# Nanobody design review: a Flammeovirgaceae response regulator

The starting design is a 123-residue nanobody that settles into no reliable position on its target, a response regulator from Flammeovirgaceae. All structures and binding outcomes here are computed predictions, not measurements.

Target sequence: MDNNNYLIVEDQDIETMVTSRLIKKWFPDLVSTEKRNGKEALEYLSNSKNKFPGMIMVDLIMPIMDGFEFLERYDKTFHSKHPNTIVIVFTTSINPRDKTKALSFKCVSGFLEKPIGKDELMKVLK

Starting nanobody: QVQLQESGGGLVQAGDSLRLSCAASGRTFSLVYMGWFRQAPGKEREFVAASYYYEVYGDSVKGRFTISRNNAKNTVYLQMNSLKPEDTAVYYCVASVYRYDPDTNRRTKHDYWGQGTQVTVSS

Predicted structure:
Amino acid sequence: MDNNNYLIVEDQDIETMVTSRLIKKWFPDLVSTEKRNGKEALEYLSNSKNKFPGMIMVDLIMPIMDGFEFLERYDKTFHSKHPNTIVIVFTTSINPRDKTKALSFKCVSGFLEKPIGKDELMKVLK
Amino acid sequence: QVQLQESGGGLVQAGDSLRLSCAASGRTFSLVYMGWFRQAPGKEREFVAASYYYEVYGDSVKGRFTISRNNAKNTVYLQMNSLKPEDTAVYYCVASVYRYDPDTNRRTKHDYWGQGTQVTVSS
Repeated sequence: MDNNNYLIVEDQDIETMVTSRLIKKWFPDLVSTEKRNGKEALEYLSNSKNKFPGMIMVDLIMPIMDGFEFLERYDKTFHSKHPNTIVIVFTTSINPRDKTKALSFKCVSGFLEKPIGKDELMKVLK
Repeated sequence: QVQLQESGGGLVQAGDSLRLSCAASGRTFSLVYMGWFRQAPGKEREFVAASYYYEVYGDSVKGRFTISRNNAKNTVYLQMNSLKPEDTAVYYCVASVYRYDPDTNRRTKHDYWGQGTQVTVSS
């Protein structure tokens, strides 16, 4: 990771809260920014006044703009400019086509099933 | 399709302890997280604690509050020690469940909120 800031893209409040607090417990230096859908996440990333995150955790299933659409736009617009940003899909989907599709994006570094675990996250981070 | 019932709120004095309970009923087969948020008048809802593989706490309550969970009863407890007037709030139980959707072959997550229980801490 290029810095200690990370972005969570998740529409459900309890899921965002649990994920951010688990990560804070495991990696106390990491600082979260939280967005509720892919559109808000892209707006945040497009704003040059915001520090571009070292890691992005994105759920596939969200209203307004889902994780696949987010990944498609991220791949086209941001990945080449930010090659060291770690993009992780974290989701409850048991559909194997979702995993295959998510991992087909060049920007995606990992696919984690919720609930996330420390060891699984560490493997993607290093 | 999940109902949450909080209990155990009330009026106590600063320094006292109080124990909240929240029981989940209905379609509870895939409960993942159970936890507590609180909201004081005129303030935004604040995270208090959640139980998953680990217990997670908000900064303002760490060391004073303890969350525990009985999975067999789908019940979460919040033990609140060393209460302060600033702990005065409506405490909401929250739970996440996963449901299998056969049309999409996916598990979807649904959050449910209780109606809240009032905790008032007088000085």

Numbering runs sequentially along each chain, not by an antibody scheme. Mutations are always in the binder, and each design is compared with the working design, the best so far.

## p.Val94Tyr

Val94, in CDR3, has no assignable contacts in the undocked start. The p.Val94Tyr variant shows poorer predicted binding. The larger aromatic side chain yields no dependable pose either, so contacts cannot explain the drop. Valine stays.

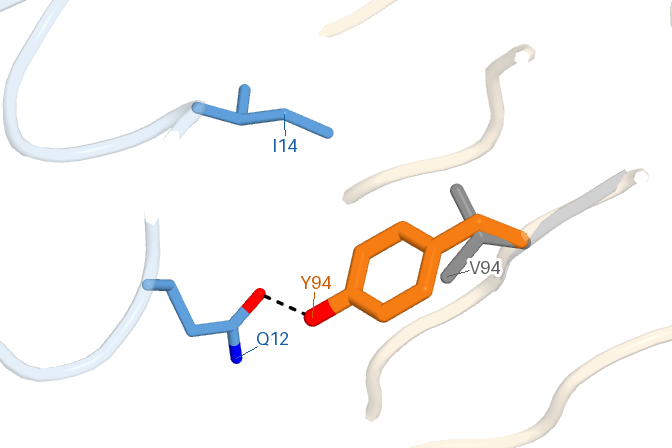
Close-up of p.Val94Tyr near target Gln12 and Ile14, with the old binder laid onto the new pose, the old side chain gray, the new one orange and target residues blue. Each close-up shows one of several predicted models, with close polar atoms joined by dashes; the discussion ignores those that don't recur across predictions.

## p.Arg107Phe

Arg107, also in CDR3, likewise has no known partner. The prediction for p.Arg107Phe: a worse binder. Trading positive charge for an aromatic ring leaves the placement uncertain and the cause unclear. Arginine stays.

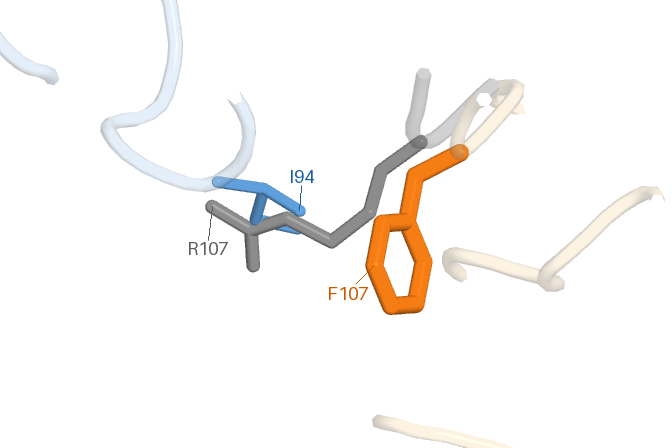
Close-up of p.Arg107Phe near target Ile94, with the old binder laid onto the new pose.

## p.Tyr57Lys

Tyr57 lies in CDR2, its contacts undefined. Bottom line on p.Tyr57Lys: poorer modelled binding. The added charge brings no settled pose to interpret, and the mutation is dropped.

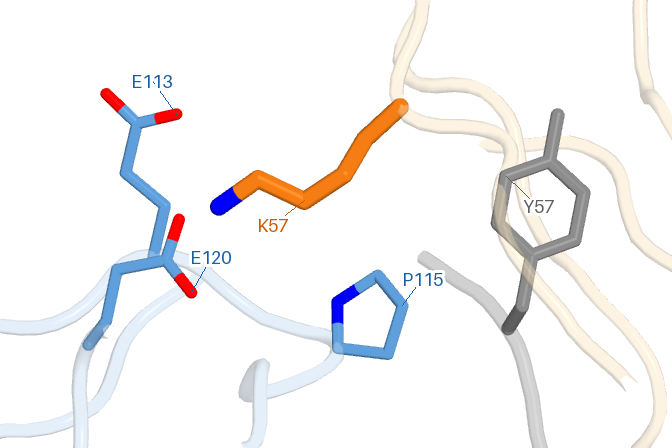
Close-up of p.Tyr57Lys near target Glu113, Pro115 and Glu120, with the old binder laid onto the new pose.

## p.Lys109Ser

Lys109 is a long, charged CDR3 residue with no established contact. With p.Lys109Ser installed, the binder is predicted to prove far superior. A credible pose appears, in which Ser109 only grazes target Gln12 and Thr92. Such light contact suggests that the gain comes from removing an obstructive lysine. This becomes the working design.

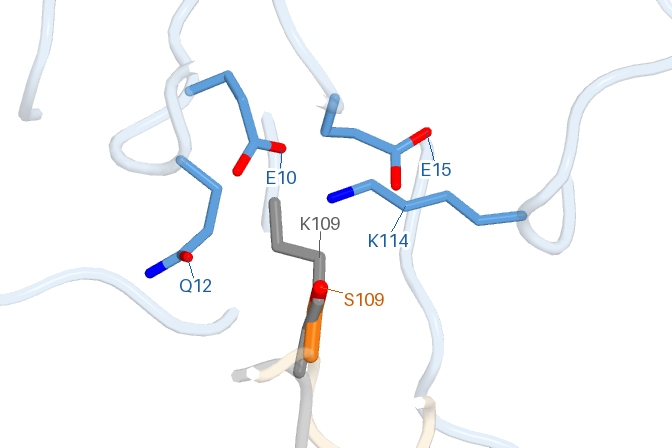
Close-up of p.Lys109Ser with target Glu10, Gln12, Glu15 and Lys114.

## p.Tyr52Arg

In CDR2, Tyr52 rests against target Pro115. The p.Tyr52Arg variant shows weaker computed binding. Arginine finds no lasting partner, probably because a flexible, charged chain cannot replace an aromatic face against the proline ring. Tyrosine stays.

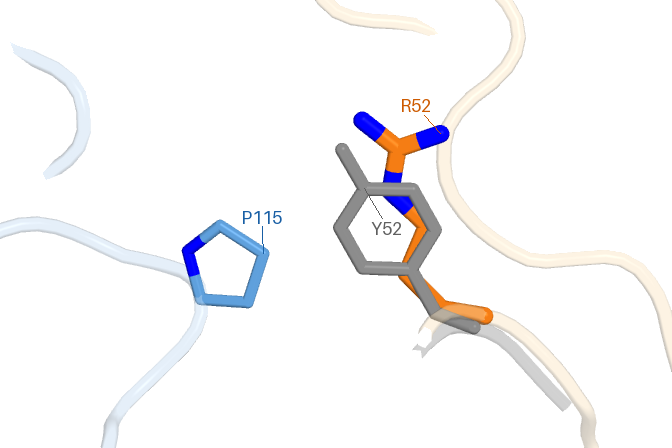
Close-up of p.Tyr52Arg with target Pro115.

## p.Ser96Leu

Ser96, in CDR3, just brushes target Ile14. The forecast for p.Ser96Leu: a better binder. Leucine packs against Ile14, plausibly burying nonpolar surface that serine leaves exposed. Binder Asp111 gives up its own packing on that residue, while the binder's Tyr57 backbone gains a hydrogen bond to target Arg21. Leu96 joins the working design.

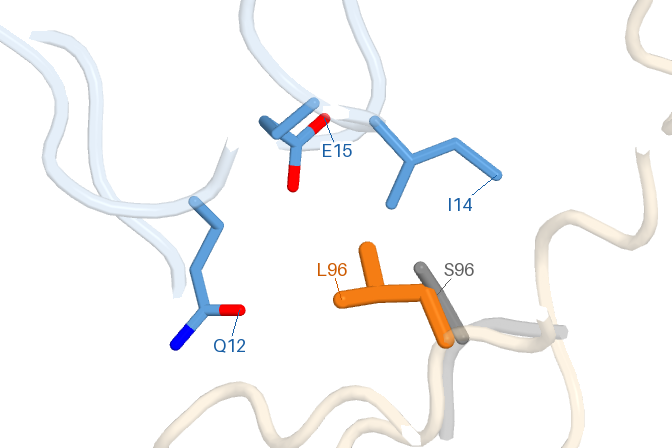
Close-up of p.Ser96Leu with target Gln12, Ile14 and Glu15.

## p.Asp111Ile

Asp111, late in CDR3, makes marginal contact with target Gln12. Bottom line on p.Asp111Ile: much poorer predicted binding. Isoleucine packs against target Gln12 and Ile14, and other CDR3 contacts appear, but binder Tyr33 in CDR1 loses its packing on target Ile14 and Glu15 and its hydrogen bond to Glu15. The added bulk may shift the binder at Tyr33's expense. Aspartate stays.

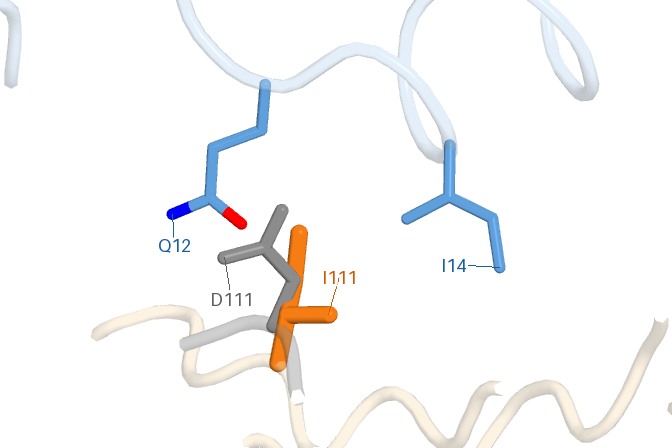
Close-up of p.Asp111Ile with target Gln12 and Ile14.

## p.Gly58Thr, p.Val94Ile and p.Asn105Val

Gly58 in CDR2 skims target Arg21. In CDR3, Val94 packs against target Ile14, and Asn105 makes a backbone hydrogen bond with target Asn95. With all three mutations installed, the binder is expected to prove far inferior. Thr58 loses touch, Ile94 still meets target Ile14, and Val105 packs on target Asn95 and bonds backbone to backbone with it. Binder Tyr33 again parts from target Glu15, a possible cause that cannot be traced to one mutation. None is kept.

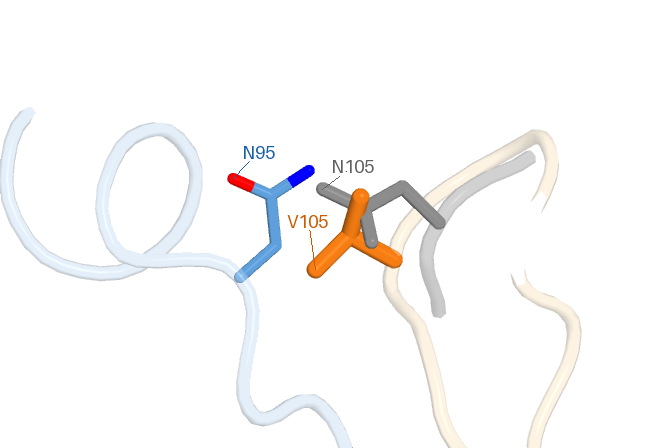
Close-up of p.Asn105Val with target Asn95.

## p.Asp111Lys

This mutation reverses the charge of Asp111, at the fringe of target Gln12. The p.Asp111Lys variant shows much poorer modelled binding. Lysine packs against target Asp13 and forms a salt bridge with it, yet binder Tyr33 stops packing on target Glu15 and binder Asn105 loses its bond to target Asn95. As with isoleucine, the new contacts seem not to repay the disturbance elsewhere. It is dropped.

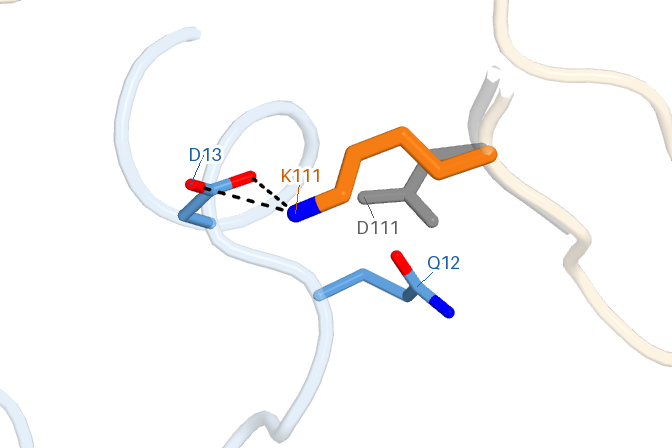
Close-up of p.Asp111Lys with target Gln12 and Asp13.

## p.Tyr54Phe, p.Asn105Gly and p.Asp111Ser

Tyr54 in CDR2 lies against target Leu22 and Trp26, Asn105 has its backbone bond to target Asn95, and Asp111 grazes target Gln12. The prediction for the trio: a better binder. Phe54 now packs on target Val18 and Leu22, Gly105 only skims target Ile94 and Asn95, and Ser111 hydrogen-bonds to target Gln12, including through a backbone bond. A purely nonpolar ring at 54 and a small polar residue at 111 may both suit their surroundings, though credit cannot be divided. All three enter the working design.

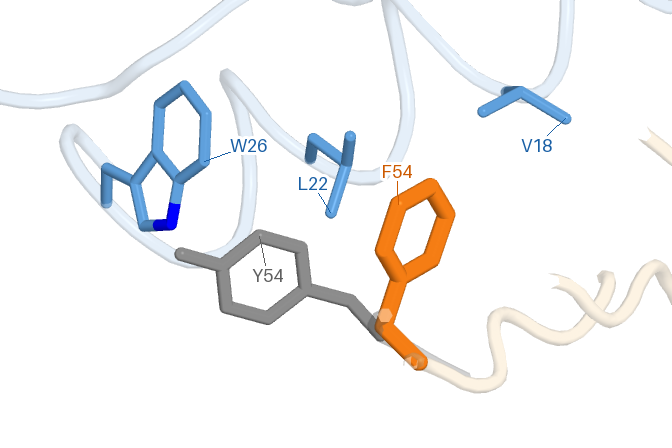
Close-up of p.Tyr54Phe with target Val18, Leu22 and Trp26.

## p.Tyr100Phe

Tyr100, in CDR3, leans on target Ile94. Bottom line on p.Tyr100Phe: predicted binding essentially unaffected. Without the hydroxyl, the ring holds no persistent contact, which suggests that this packing contributes little. Tyrosine stays.

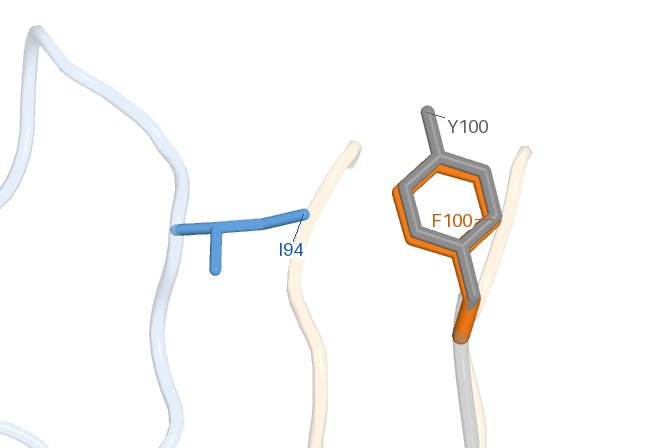
Close-up of p.Tyr100Phe with target Ile94.

## p.Val56Trp

Val56, in CDR2, nestles among the target's helical Val18, Arg21 and Leu22. With p.Val56Trp installed, the binder is predicted to prove far inferior. Tryptophan keeps those partners and reaches target Met17, but binder Tyr33 moves from target Glu15 and Pro115 toward Met17, and binder Tyr52 picks up target Val18 and Leu22. The large ring apparently forces a less favorable seating. Valine stays.

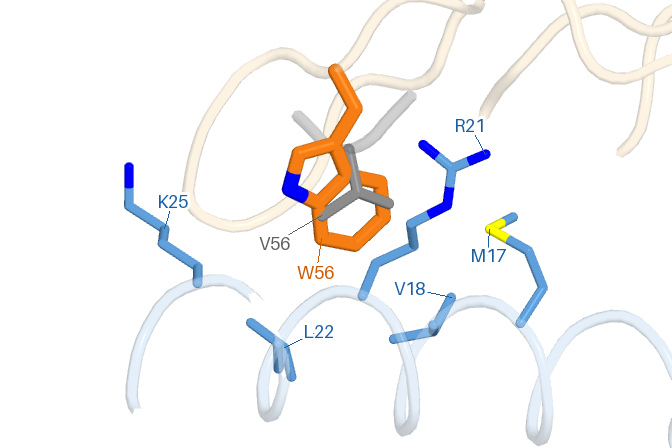
Close-up of p.Val56Trp with target Met17, Val18, Arg21, Leu22 and Lys25.

## p.Thr108Leu

Thr108, in CDR3, packs against Ile61 in a target loop. The p.Thr108Leu variant shows about the same computed binding. Leucine meets the same residue, so its extra nonpolar surface seems to add little. The working design keeps threonine.

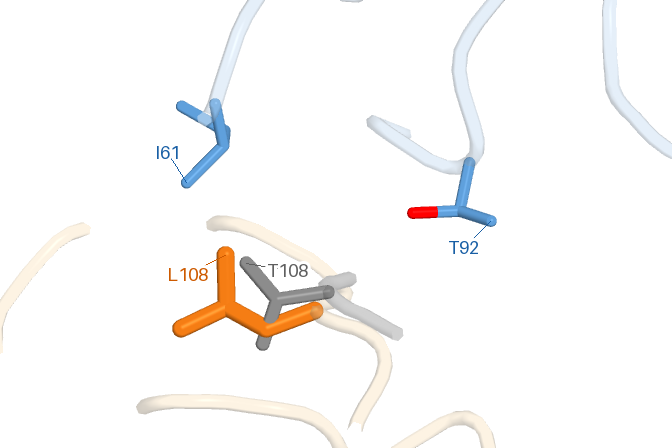
Close-up of p.Thr108Leu with target Ile61 and Thr92.

## p.Leu96Phe

Leu96 sits against target Gln12 and Ile14. The forecast for p.Leu96Phe: a much worse binder. The complex no longer has a reliable pose. Since leucine outperforms both serine and phenylalanine, the site probably wants nonpolar bulk but cannot fit a rigid ring. Leucine stays.

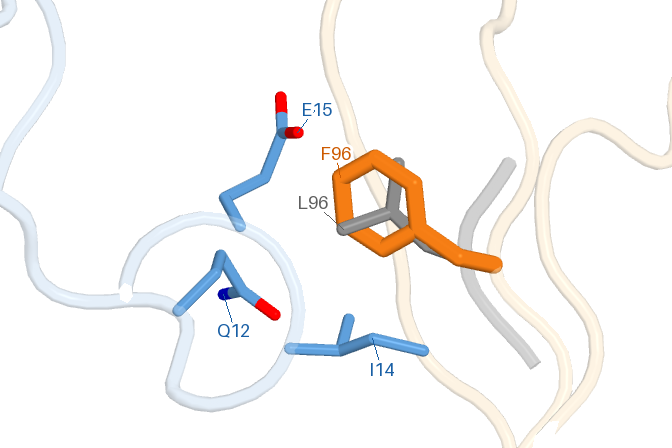
Close-up of p.Leu96Phe with target Gln12, Ile14 and Glu15.

## p.Phe29Ser, p.Ser30Asn and p.Thr108Leu

Phe29 and Ser30 in CDR1 have no regular contact with the target, while Thr108 touches target Ile61. Bottom line on this combination: modelled binding roughly unaffected. Ser29 and Asn30 remain off the interface and Leu108 again packs on Ile61, consistent with tolerant positions. None is carried forward.

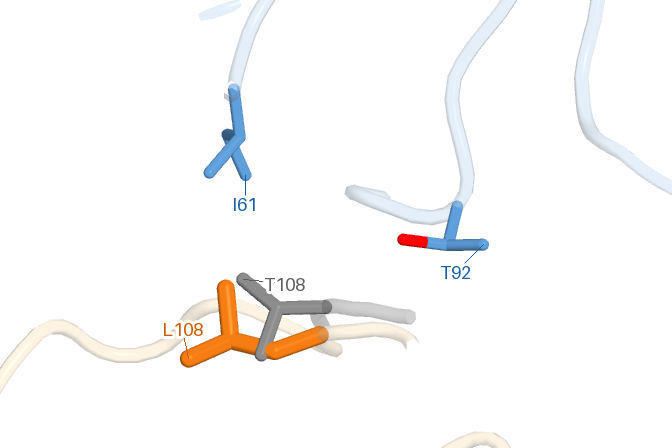
Close-up of p.Thr108Leu with target Ile61 and Thr92.

## p.Tyr57Gln, p.Arg107His and p.His110Leu

Tyr57 brushes target Arg21, and His110 in CDR3 brushes target Gln12. Arg107 packs on target Thr92 and shares a backbone hydrogen bond with it. With these mutations installed, the binder is expected to prove far inferior. The replacements keep those contacts and His107 adds target Ile94, but binder Glu55 loses its backbone bond to target Lys25. That loss may contribute, though the contacts hardly explain so large a fall. All three are dropped.

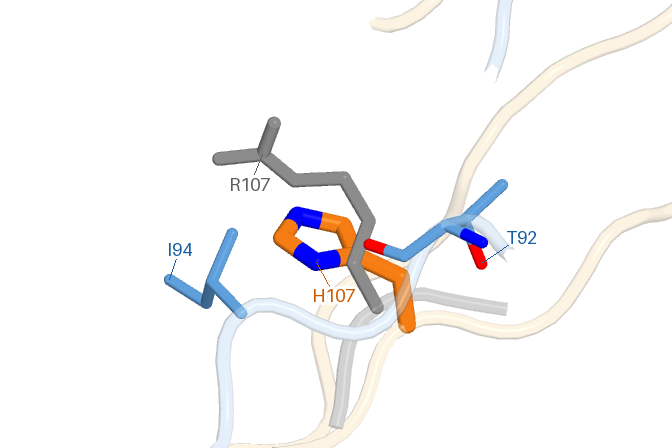
Close-up of p.Arg107His with target Thr92 and Ile94.

## p.Ala50Gly, p.Val56Thr and p.Tyr100Asn

Ala50 in CDR2 packs against target Ile14, Val56 against target Val18, Arg21 and Leu22, and Tyr100 against target Ile94. This triple variant shows much poorer predicted binding. None of the replacements holds a stable contact, and binder Tyr33 again leaves target Glu15 and Pro115. Stripping nonpolar surface at several points probably loosens the fit, but no single mutation can be blamed. None is kept.

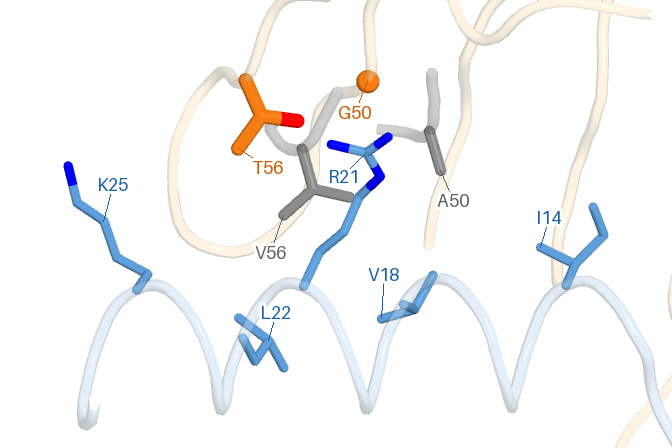
Close-up of p.Val56Thr and p.Ala50Gly with target Ile14, Val18, Arg21, Leu22 and Lys25.

## What this target wants from a binder

The best design carries p.Tyr54Phe, p.Ser96Leu, p.Asn105Gly, p.Lys109Ser and p.Asp111Ser. It has a confidently modelled interface and is predicted to bind far better than the start.

Final nanobody: QVQLQESGGGLVQAGDSLRLSCAASGRTFSLVYMGWFRQAPGKEREFVAASYYFEVYGDSVKGRFTISRNNAKNTVYLQMNSLKPEDTAVYYCVALVYRYDPDTGRRTSHSYWGQGTQVTVSS

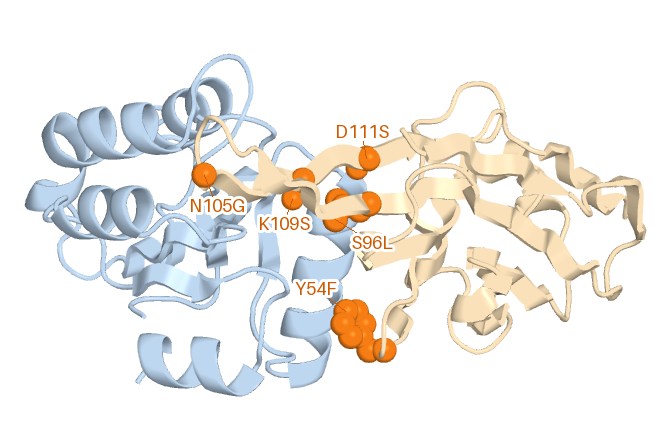
The whole final complex, with the target pale blue, the binder pale orange and side chains that differ from the start as orange spheres.

The predictions favor closely fitted nonpolar cover for the target's helical Ile14, Met17, Val18 and Leu22. Binder Ala50, Val94 and Leu96 surround Ile14, framework Phe37 and Phe47 cover Met17, and Phe54 and Val56 meet Val18 and Leu22. Binder Tyr33 and Tyr98 each hydrogen-bond to target Glu15 and, with Tyr52, pack on target Pro115, so aromatic residues appear well suited there.

Polar contacts complete the modelled interface. Binder Asp59 forms salt bridges with target Arg21 and Lys24, and binder Arg106 with target Asp98. Backbone hydrogen bonds link binder Glu55, Thr104 and Arg107 to target Lys25, Asn95 and Thr92, respectively. Near target Gln12, the predictions favor small polar residues: serine at binder position 109 and, less certainly, at 111. Binder positions 29, 30 and 108 look tolerant.

The predictions argue against large rings at binder positions 56 and 96, arginine at 52, lysine at 109, and isoleucine or lysine at 111. Several of the steepest predicted losses coincide with weakened contact between binder Tyr33 and target Glu15, even when the mutated residue itself gains partners.